Reading an antibody's modelled interface on a bacterial plasmid stabilization protein, one change at a time

The surface in question is mostly loop: a glycine- and proline-rich stretch with a few charged and polar side chains, bordered by two aromatic residues on neighbouring strands. The target is a bacterial plasmid stabilization system protein (the sequence may be one domain of it), and the binder is an antibody Fv, with one heavy-chain and one light-chain variable domain. Numbers below run sequentially along each chain as shown.

Target sequence: MQYRLIIQPKAKKTIKELERTNPKKLKRVNKTLGQMEAGLEAPGLNPHPYKGWKTDDGYQVFEVYVENKTPGAYRIFWFYGSGRKEITILEITPHP

Starting antibody, heavy chain then light chain: VH: EVQLQQSGAEVVRSGASVKLSCTASGFSITDYFIHWVKQRPEKGLEWIGWIAVGAPPKYVPKFQGKATMTADTSSNTAYLQLSSLTSEDTAVYYCNARVDSPDGLEDYWGQGTLVTVSA VL: DIVMTQSQKFMSTSVGDRVSITCKASQNVDSKLAWYQQKPGQSPKLMIYSASTRYTGVPDRFTGSGSGTDFTLTISNMQSEDLADYFCQQYYIYPLTFGAGTKLELK

Modelled complex:
């Protein structure tokens, strides 16, 4: 199954920043995004619903890491769209 | 206390359908991927897929059309429906929730539901 | 699909022995491998995840090792309560796949 990725401005900004500052991290982010687009969520990177976060329109937000869980590991936050097999990427942020 | 409680054993006729339940206590099913696993004697464990509230269910291709996973947040219950039953569907079916958190991995299994398909 | 192969269906052992159960993946799964214990009439119990990390409450006589394609579960000082079926499971990619199991039996 394939999904169309819709990347929100906040996530696009992080991608642009990583391109300049940390290309190795960006490579991991892009691998994970590619897996999501192909419908091959990375089960070993702990995809799960993010507790207590729904969009303003009521969509459940999901989280996955782009690498093994360590301090500073980047996470991708997304929700599933209705009717068009879409995934909307809300944020790409480092773990504190 | 965290628990996944599954519905009781079923004896059903070939060609019929059956709907199995998996009720969570101590946590909300909206916070987890709920996996379903089939186990036959001598065949080991087969992953069927997962369901999460707010996501399309994911199925292994061989179970597409055979299995239908749904969830009801008001009863905190996940369901597995099996259709067009044959003797190959006789098995124990488990629900499972796994979460890898900063405090470690959490891995919860229901007790399993035996489905026996009679001719 | 990644095929998980446990070449030994049965292993005879004695209390106090060191037992090693092997599992081979048909392709690289990094360290995304779990070991499960199952006794008759019970659900699977997670023993090891991430190839070598013991699950909460698992005795330290259980040790997981390996990465990539070749994995081993070792039980040192085997106890009677350790007699069970042991399954490996990869969670590197979907579909999640399990080995056929290795049953430990008393000599």
């Amino acid at each position: 199954m394939q999904y169309r990725l819709i990347i929100q401005p906040k996530a696009k900004k992080t991608i642009k920043e990583l391109e300049r500052t940390n290309p190795k991290k960006l490579k991991r982010v892009n691998k994970t995004l590619g897996q999501m687009e192909a419908g091959l969520e990375a089960p070993g990177l702990n995809p799960h619903p993010y507790k207590g976060w729904k969009t303003d329109d009521g969509y459940q937000v999901f989280e996955v890491y782009v690498e093994n869980k360590t301090p500073g590991a980047y996470r991708i936050f997304w929700f599933y769209g209705s009717g068009r097999k879409e995934i909307t990427i809300l944020e790409i942020t480092p773990h504190p | 206390e965290v628990q996944l409680q599954q519905s009781g054993a079923e004896v059903v006729r070939s060609g019929a359908s059956v709907k199995l339940s998996c009720t969570a206590s101590g946590f909300s099913i909206t916070d987890y991927f709920i996996h379903w696993v089939k186990q036959r004697p001598e065949k080991g464990l087969e992953w069927i897929g997962w369901i999460a509230v707010g996501a399309p269910p994911k199925y292994v291709p061989k179970f597409q059309g055979k299995a239908t996973m749904t969830a009801d947040t008001s009863s905190n219950t996940a369901y597995l429906q099996l259709s067009s039953l044959t003797s190959e569907d006789t098995a124990v079916y488990y629900c499972n929730a796994r979460v890898d958190s900063p405090d470690g991995l959490e891995d919860y299994w229901g007790q399993g539901t035996l489905v026996t398909v009679s001719a | 699909d990644i095929v998980m192969t446990q070449s030994q269906k049965f292993m005879s052992t004695s209390v106090g022995d060191r037992v090693s159960i092997t599992c081979k993946a048909s392709q690289n799964v990094d360290s995304k491998l779990a070991w499960y214990q199952q006794k008759p009439g019970q659900s699977p119990k997670l023993m090891i995840y991430s190839a070598s990390t013991r699950y909460t409450g698992v005795p330290d006589r259980f040790t997981g090792s390996g990465s990539g394609t070749d994995f081993t579960l070792t039980i040192s000082n085997m106890q009677s309560e350790d007699l069970a079926d042991y399954f490996c499971q990869q969670y590197y990619i979907y579909p999640l796949t399990f080995g056929a199991g290795t049953k430990l039996e008393l000599k």

Everything here is computed: a structure prediction model's interface score, not a lab assay, decides each outcome.

In the starting model, the heavy chain covered the target's Phe62 and Tyr80 with Ala52, Ala55 and Pro56, while Phe33 sat on Pro47, His48, Pro49 and Phe62. Heavy-chain Lys58 paired with the target's Glu41, and heavy-chain Asp100 with its Lys69. The light chain held the Glu41 to Gly44 loop through Lys32, Tyr91, Tyr94 and Leu96. Each step below was compared with the parent, meaning the best design so far.

The first step was heavy-chain proline 56 to isoleucine, in CDR-H2. Pro56 rested against the target's Tyr3 and Tyr80. On the matter of this mutation, predicted binding suffered badly, and the parent stayed. The model gave no trustworthy placement for Ile56, so there were no new contacts to read. Proline's compact ring probably suits the two tyrosines better than isoleucine's bulkier, branched chain.

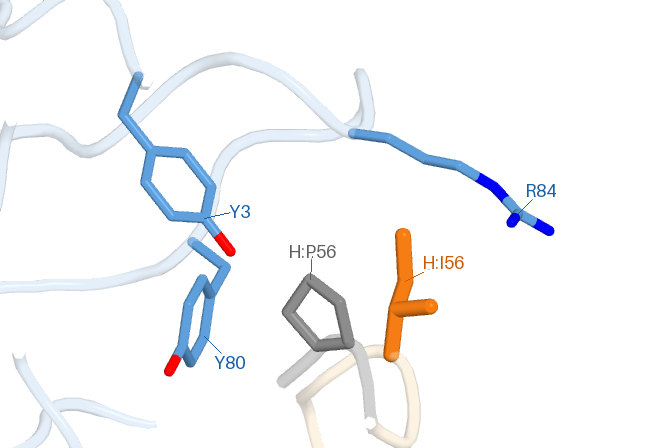
Heavy-chain proline 56 to isoleucine, with the old side chain in gray, the new one in orange and the target's Tyr3, Tyr80 and Arg84 in blue. Only one of the repeated predictions is pictured each time, with dashes for its possible hydrogen bonds; some don't hold up in repeat predictions, and the text doesn't count them.

Next came three mutations together: heavy-chain glycine 54 to aspartate and lysine 58 to tyrosine, both in CDR-H2, and light-chain tyrosine 91 to leucine in CDR-L3. Gly54 only grazed the target's Gln60, Phe62 and Tyr80. Lys58 hydrogen-bonded to the backbone of Gly39 and formed a salt bridge with Glu41. Tyr91 packed on Gly44 and shared a backbone-to-backbone hydrogen bond with it. Looked at the trio as a set. Predicted call: strongly reduces binding. The parent was kept. The complex could not be placed reliably, and the blame can't be divided, though losing lysine's positive charge opposite Glu41 is a plausible part of it.

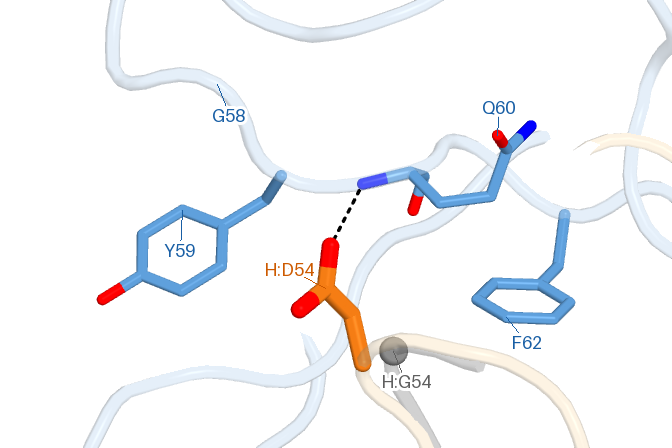
Heavy-chain glycine 54 to aspartate, with the target's Gly58, Tyr59, Gln60 and Phe62.

Heavy-chain tyrosine 32 to aspartate followed, in CDR-H1, where Tyr32 did little more than brush the target's Pro49. The variant was scored against the parent, and its predicted binding was judged equivalent, so it was not carried forward. Asp32 brushed Pro49 just as lightly. Elsewhere in the model, heavy-chain Asp31 gained a salt bridge with Lys51 while Pro56 lost its packing on Tyr3. A side chain this marginal probably has little to lose.

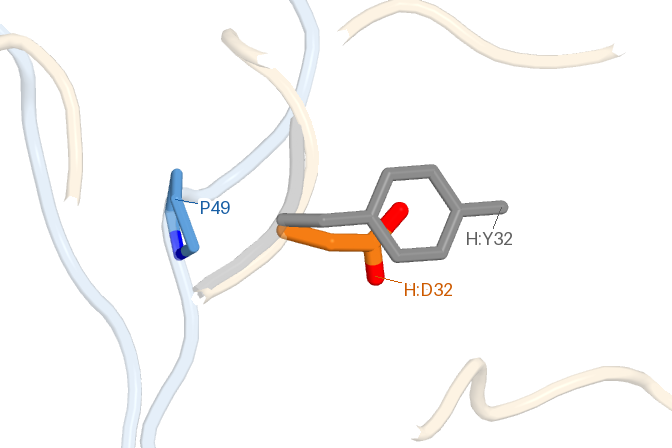
Heavy-chain tyrosine 32 to aspartate, with the target's Pro49.

Then a pair: heavy-chain tryptophan 50 to histidine in CDR-H2 and light-chain leucine 96 to phenylalanine in CDR-L3. Trp50 lightly touched the target's Glu41 and Tyr80, and Leu96 packed on Pro43. On the matter of this pair, predicted binding suffered heavily, leaving the parent in place. Neither new side chain got a dependable position. Histidine offers less nonpolar surface than tryptophan, and phenylalanine is bulkier than leucine; either could have hurt, and the step doesn't say which.

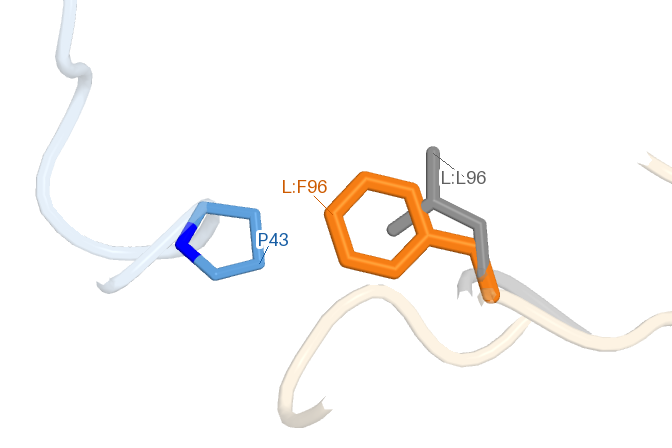
Light-chain leucine 96 to phenylalanine, laid onto the earlier design's pose, with the target's Pro43.

Another pair: heavy-chain aspartate 31 to serine in CDR-H1 and light-chain tyrosine 92 to serine in CDR-L3. Asp31 packed against the target's Lys51, while Tyr92 skimmed Lys31, Pro43 and Gly44. Looked at both together. Predicted call: does next to nothing to binding. The parent carried on unchanged. Ser31 made slight contact with Pro49 and Lys51, and Ser92 with Pro43 and Gly44. Both sites seem to tolerate a small polar residue, at least as a pair.

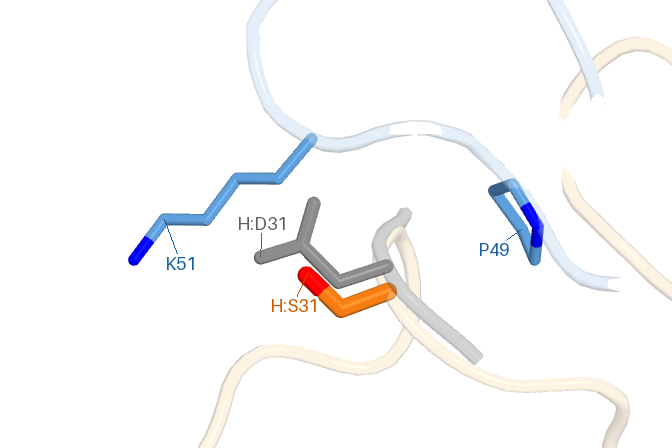
Heavy-chain aspartate 31 to serine, with the target's Pro49 and Lys51.

Heavy-chain valine 53 to tyrosine put a large aromatic ring into CDR-H2, where Val53 had been in light contact with the target's Gln60 and Phe62. The variant was scored against the parent, and its predicted binding was judged much worse; valine stayed. The model was unsure where the complex belonged. The likeliest reason is size, with too little room here for a tyrosine.

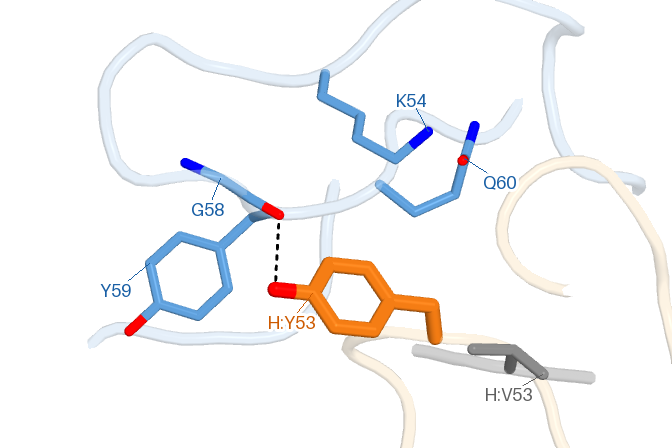
Heavy-chain valine 53 to tyrosine, with the target's Lys54, Gly58, Tyr59 and Gln60.

Light-chain tyrosine 94 to serine was next. In CDR-L3, Tyr94 packed on the target's Glu41 and Pro43. On the matter of this mutation, predicted binding suffered severely, and Tyr94 was retained. No reliable contacts came back for Ser94. Serine may simply be too small to keep that packing.

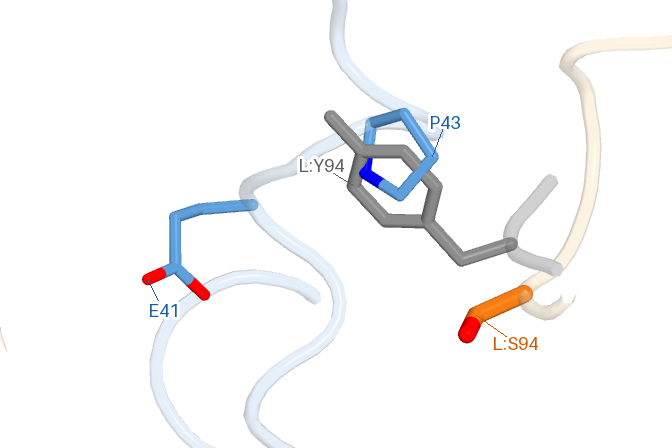
Light-chain tyrosine 94 to serine, with the target's Glu41 and Pro43.

Heavy-chain threonine 30 to serine was a gentle change in CDR-H1, at a residue in only slight contact with the target's Pro49 and Gln60. Looked at it on its own. Predicted call: leaves binding about where it was. The parent was not replaced. Ser30 met the same two residues just as faintly, which fits a swap between two small hydroxyl-bearing side chains at the edge of the interface.

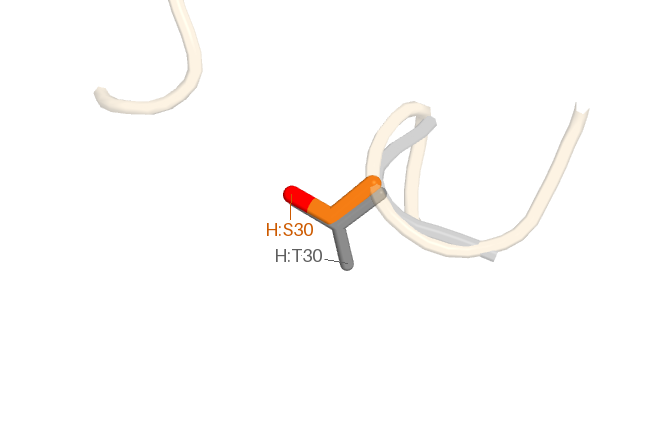
Heavy-chain threonine 30 to serine, where no target residue is close enough to be drawn.

The next step paired heavy-chain tyrosine 32 to phenylalanine with light-chain tyrosine 91 to arginine. Tyr32 had its faint touch on the target's Pro49; Tyr91 had its packing and backbone-to-backbone hydrogen bond at Gly44. The variant was scored against the parent, and its predicted binding was judged far worse, so neither mutation was kept. The pose was too uncertain to interpret. Arginine's long, charged chain may fit poorly against Gly44, but the pair was never separated.

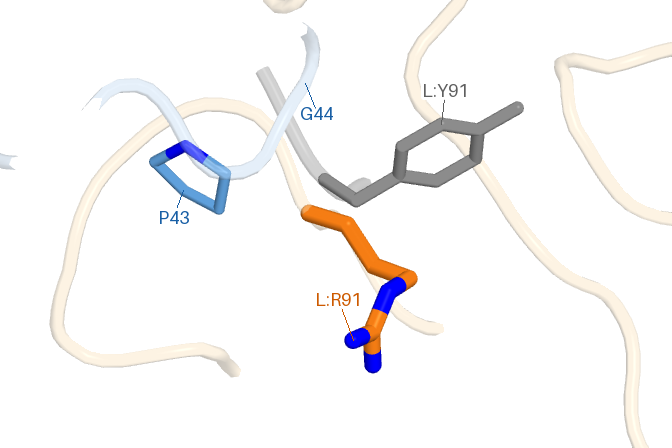
Light-chain tyrosine 91 to arginine, with the target's Pro43 and Gly44.

Three mutations came next: heavy-chain aspartate 31 to tyrosine, light-chain isoleucine 93 to leucine and light-chain tyrosine 94 to arginine. Asp31 packed on the target's Lys51, Ile93 barely met Pro43, and Tyr94 lay on Glu41 and Pro43. On the matter of this trio, predicted binding suffered a large loss, and the parent held. With no settled placement, the contacts can't explain the result or single out a culprit. Swapping Asp31 for tyrosine did remove a negative charge near Lys51.

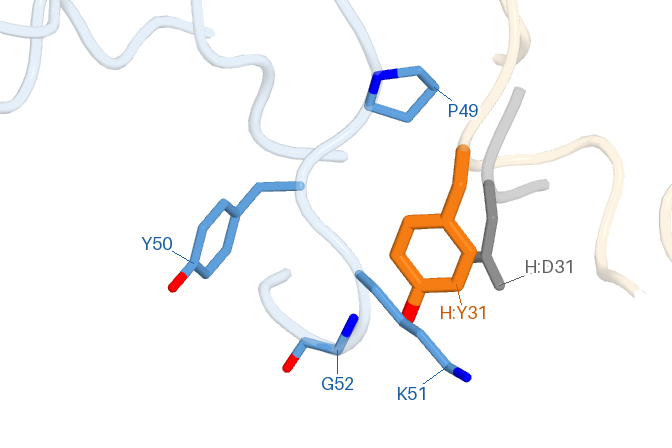
Heavy-chain aspartate 31 to tyrosine, laid onto the earlier design's pose, with the target's Pro49, Tyr50, Lys51 and Gly52.

Light-chain tyrosine 94 to lysine put a positive charge beside the target's Glu41, where Tyr94 had packed on Glu41 and Pro43. Looked at this one alone. Predicted call: sharply reduces binding. Tyrosine remained. The model couldn't place Lys94 with confidence. Opposite charge evidently wasn't enough; a long, charged chain may sit badly beside Pro43.

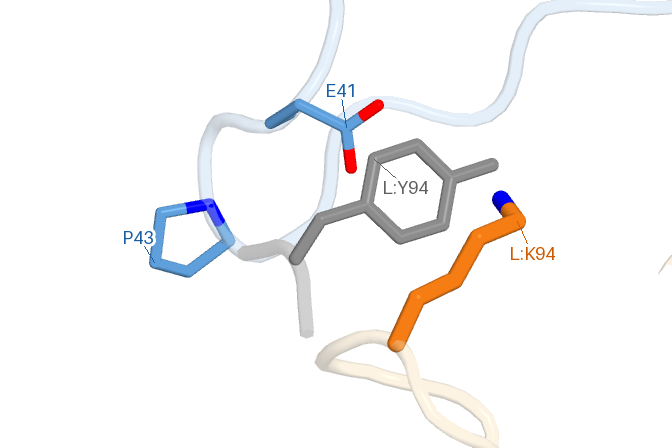
Light-chain tyrosine 94 to lysine, with the target's Glu41 and Pro43.

The same residue then went from tyrosine 94 to threonine, again giving up the ring that lay on the target's Glu41 and Pro43. The variant was scored against the parent, and its predicted binding was judged better, so Thr94 was carried forward into a new parent. Thr94 still packed on both residues and added hydrogen bonds to Glu41, through backbone and side chain alike. Heavy-chain Trp50 now packed on Glu41 and Pro43, and Lys58 on Glu41. Threonine is small and polar but keeps a methyl group that serine lacks, which may be why the two differed.

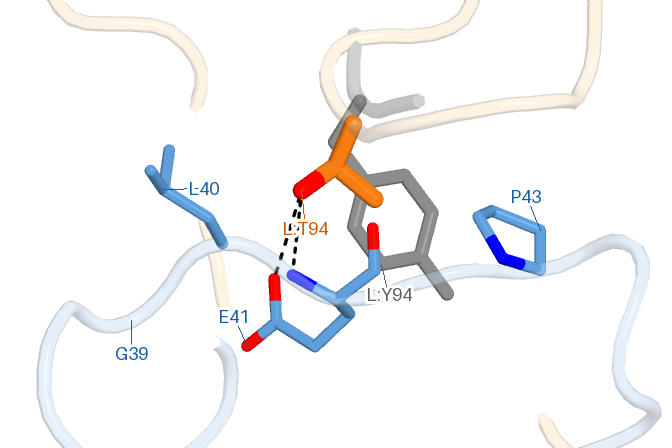
Light-chain tyrosine 94 to threonine, with the target's Gly39, Leu40, Glu41 and Pro43.

On that parent, heavy-chain tyrosine 32 to aspartate returned, joined by aspartate 100 to tryptophan in CDR-H3. Tyr32 still only skimmed the target's Pro49. Asp100 packed on and hydrogen-bonded to Asn46, and formed a salt bridge with Lys69. On the matter of this pair, predicted binding improved, and both mutations were kept. Trp100 packed on Asn46 without the salt bridge, and Asp32 lightly touched Pro47, His48 and Pro49. Heavy-chain Asp31 lost its packing on Lys51, and Phe33 lost Pro49 and Phe62. The contact changes don't account for the gain. Tryptophan's broad surface may have helped, but it wasn't tested alone.

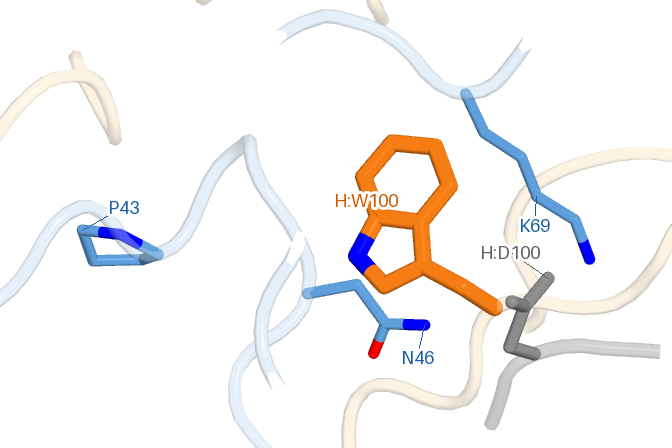
Heavy-chain aspartate 100 to tryptophan, with the target's Pro43, Asn46 and Lys69.

Heavy-chain alanine 55 to serine added a single hydroxyl in CDR-H2, where Ala55 packed on the target's Phe62 and Tyr80. Looked at this small swap by itself. Predicted call: greatly reduces binding. Alanine stayed in the parent. No firm pose emerged for Ser55. A polar group facing two aromatic side chains is the likely problem.

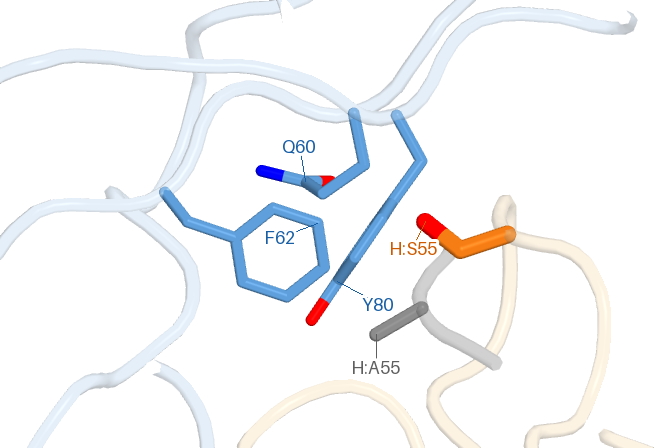
Heavy-chain alanine 55 to serine, with the target's Gln60, Phe62 and Tyr80.

Light-chain tyrosine 92 to arginine came next; in this parent Tyr92 hydrogen-bonded to the target's Lys31. The variant was scored against the parent, and its predicted binding was judged worse, so tyrosine was retained. Arg92 sat close to Lys31, and two positive charges that near each other probably repel.

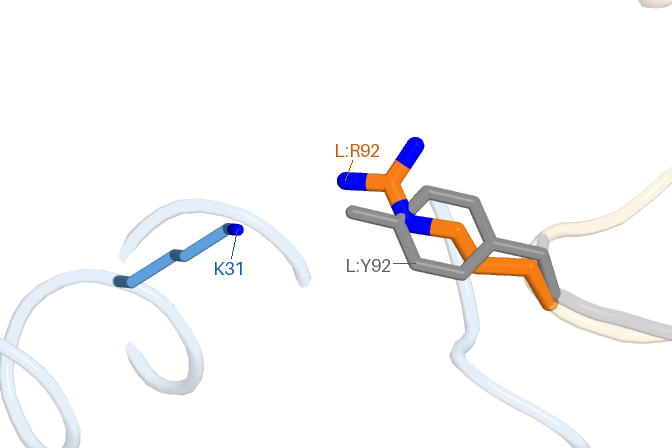
Light-chain tyrosine 92 to arginine, with the target's Lys31.

Another trio followed: heavy-chain phenylalanine 33 to tyrosine in CDR-H1, heavy-chain proline 102 to aspartate in CDR-H3, and light-chain tyrosine 92 to valine. Phe33 packed on the target's Pro47, Pro102 had no steady contact, and Tyr92 had its hydrogen bond to Lys31. On the matter of this trio, predicted binding improved, and all three were carried forward. Tyr33 kept its place on Pro47, Asp102 formed a salt bridge with Lys69, and Val92 grazed Glu41, Ala42 and Pro43. Heavy-chain Trp50 also packed on Pro47. The opposite charges of Asp102 and Lys69 offer a plausible reason, but the three were not tested apart.

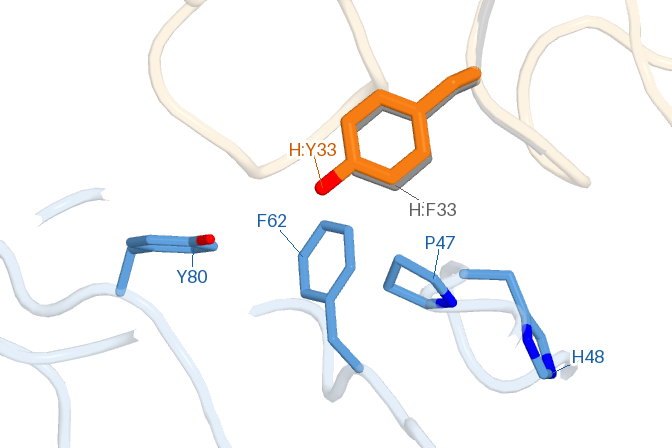
Heavy-chain phenylalanine 33 to tyrosine, with the target's Pro47, His48, Phe62 and Tyr80.

That last parent was the best design overall, predicted to bind far better than the start. It carries heavy-chain Asp32, Tyr33, Trp100 and Asp102, and light-chain Val92 and Thr94.

Final antibody, heavy chain then light chain: VH: EVQLQQSGAEVVRSGASVKLSCTASGFSITDDYIHWVKQRPEKGLEWIGWIAVGAPPKYVPKFQGKATMTADTSSNTAYLQLSSLTSEDTAVYYCNARVWSDDGLEDYWGQGTLVTVSA VL: DIVMTQSQKFMSTSVGDRVSITCKASQNVDSKLAWYQQKPGQSPKLMIYSASTRYTGVPDRFTGSGSGTDFTLTISNMQSEDLADYFCQQYVITPLTFGAGTKLELK

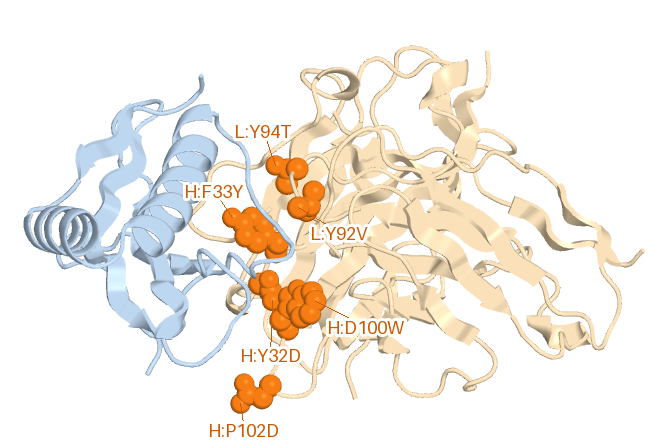
The whole final complex, with the target in pale blue, the binder in pale orange and the side chains that differ from the start as orange spheres.

So what does this target want from a binder? Against its Phe62 and Tyr80, the predictions favor a compact, nonpolar CDR-H2: alanine at heavy-chain 55, proline at 56 and valine at 53. Serine, isoleucine and tyrosine, respectively, each cost a great deal there when tried alone. At light-chain 94, beside Glu41 and Pro43, they favor threonine over tyrosine, and disfavor serine and lysine. Small and polar is not a sufficient description, nor is a charge opposite to Glu41.

Lys69 appears to welcome a negative charge from CDR-H3, now supplied by heavy-chain Asp102, with Trp100 resting on Asn46; both came in with other mutations, so their separate worth is open. Near Lys31, avoid a positive charge at light-chain 92. Keeping heavy-chain Lys58 opposite Glu41, Trp50 near the prolines, and light-chain Tyr91 and Leu96 on the Pro43 and Gly44 loop looks prudent, though changes there were only tried in combination. Heavy-chain 30 accepted serine, and 32 accepted aspartate, with little effect alone, so the edge of CDR-H1 looks like the more forgiving place to vary.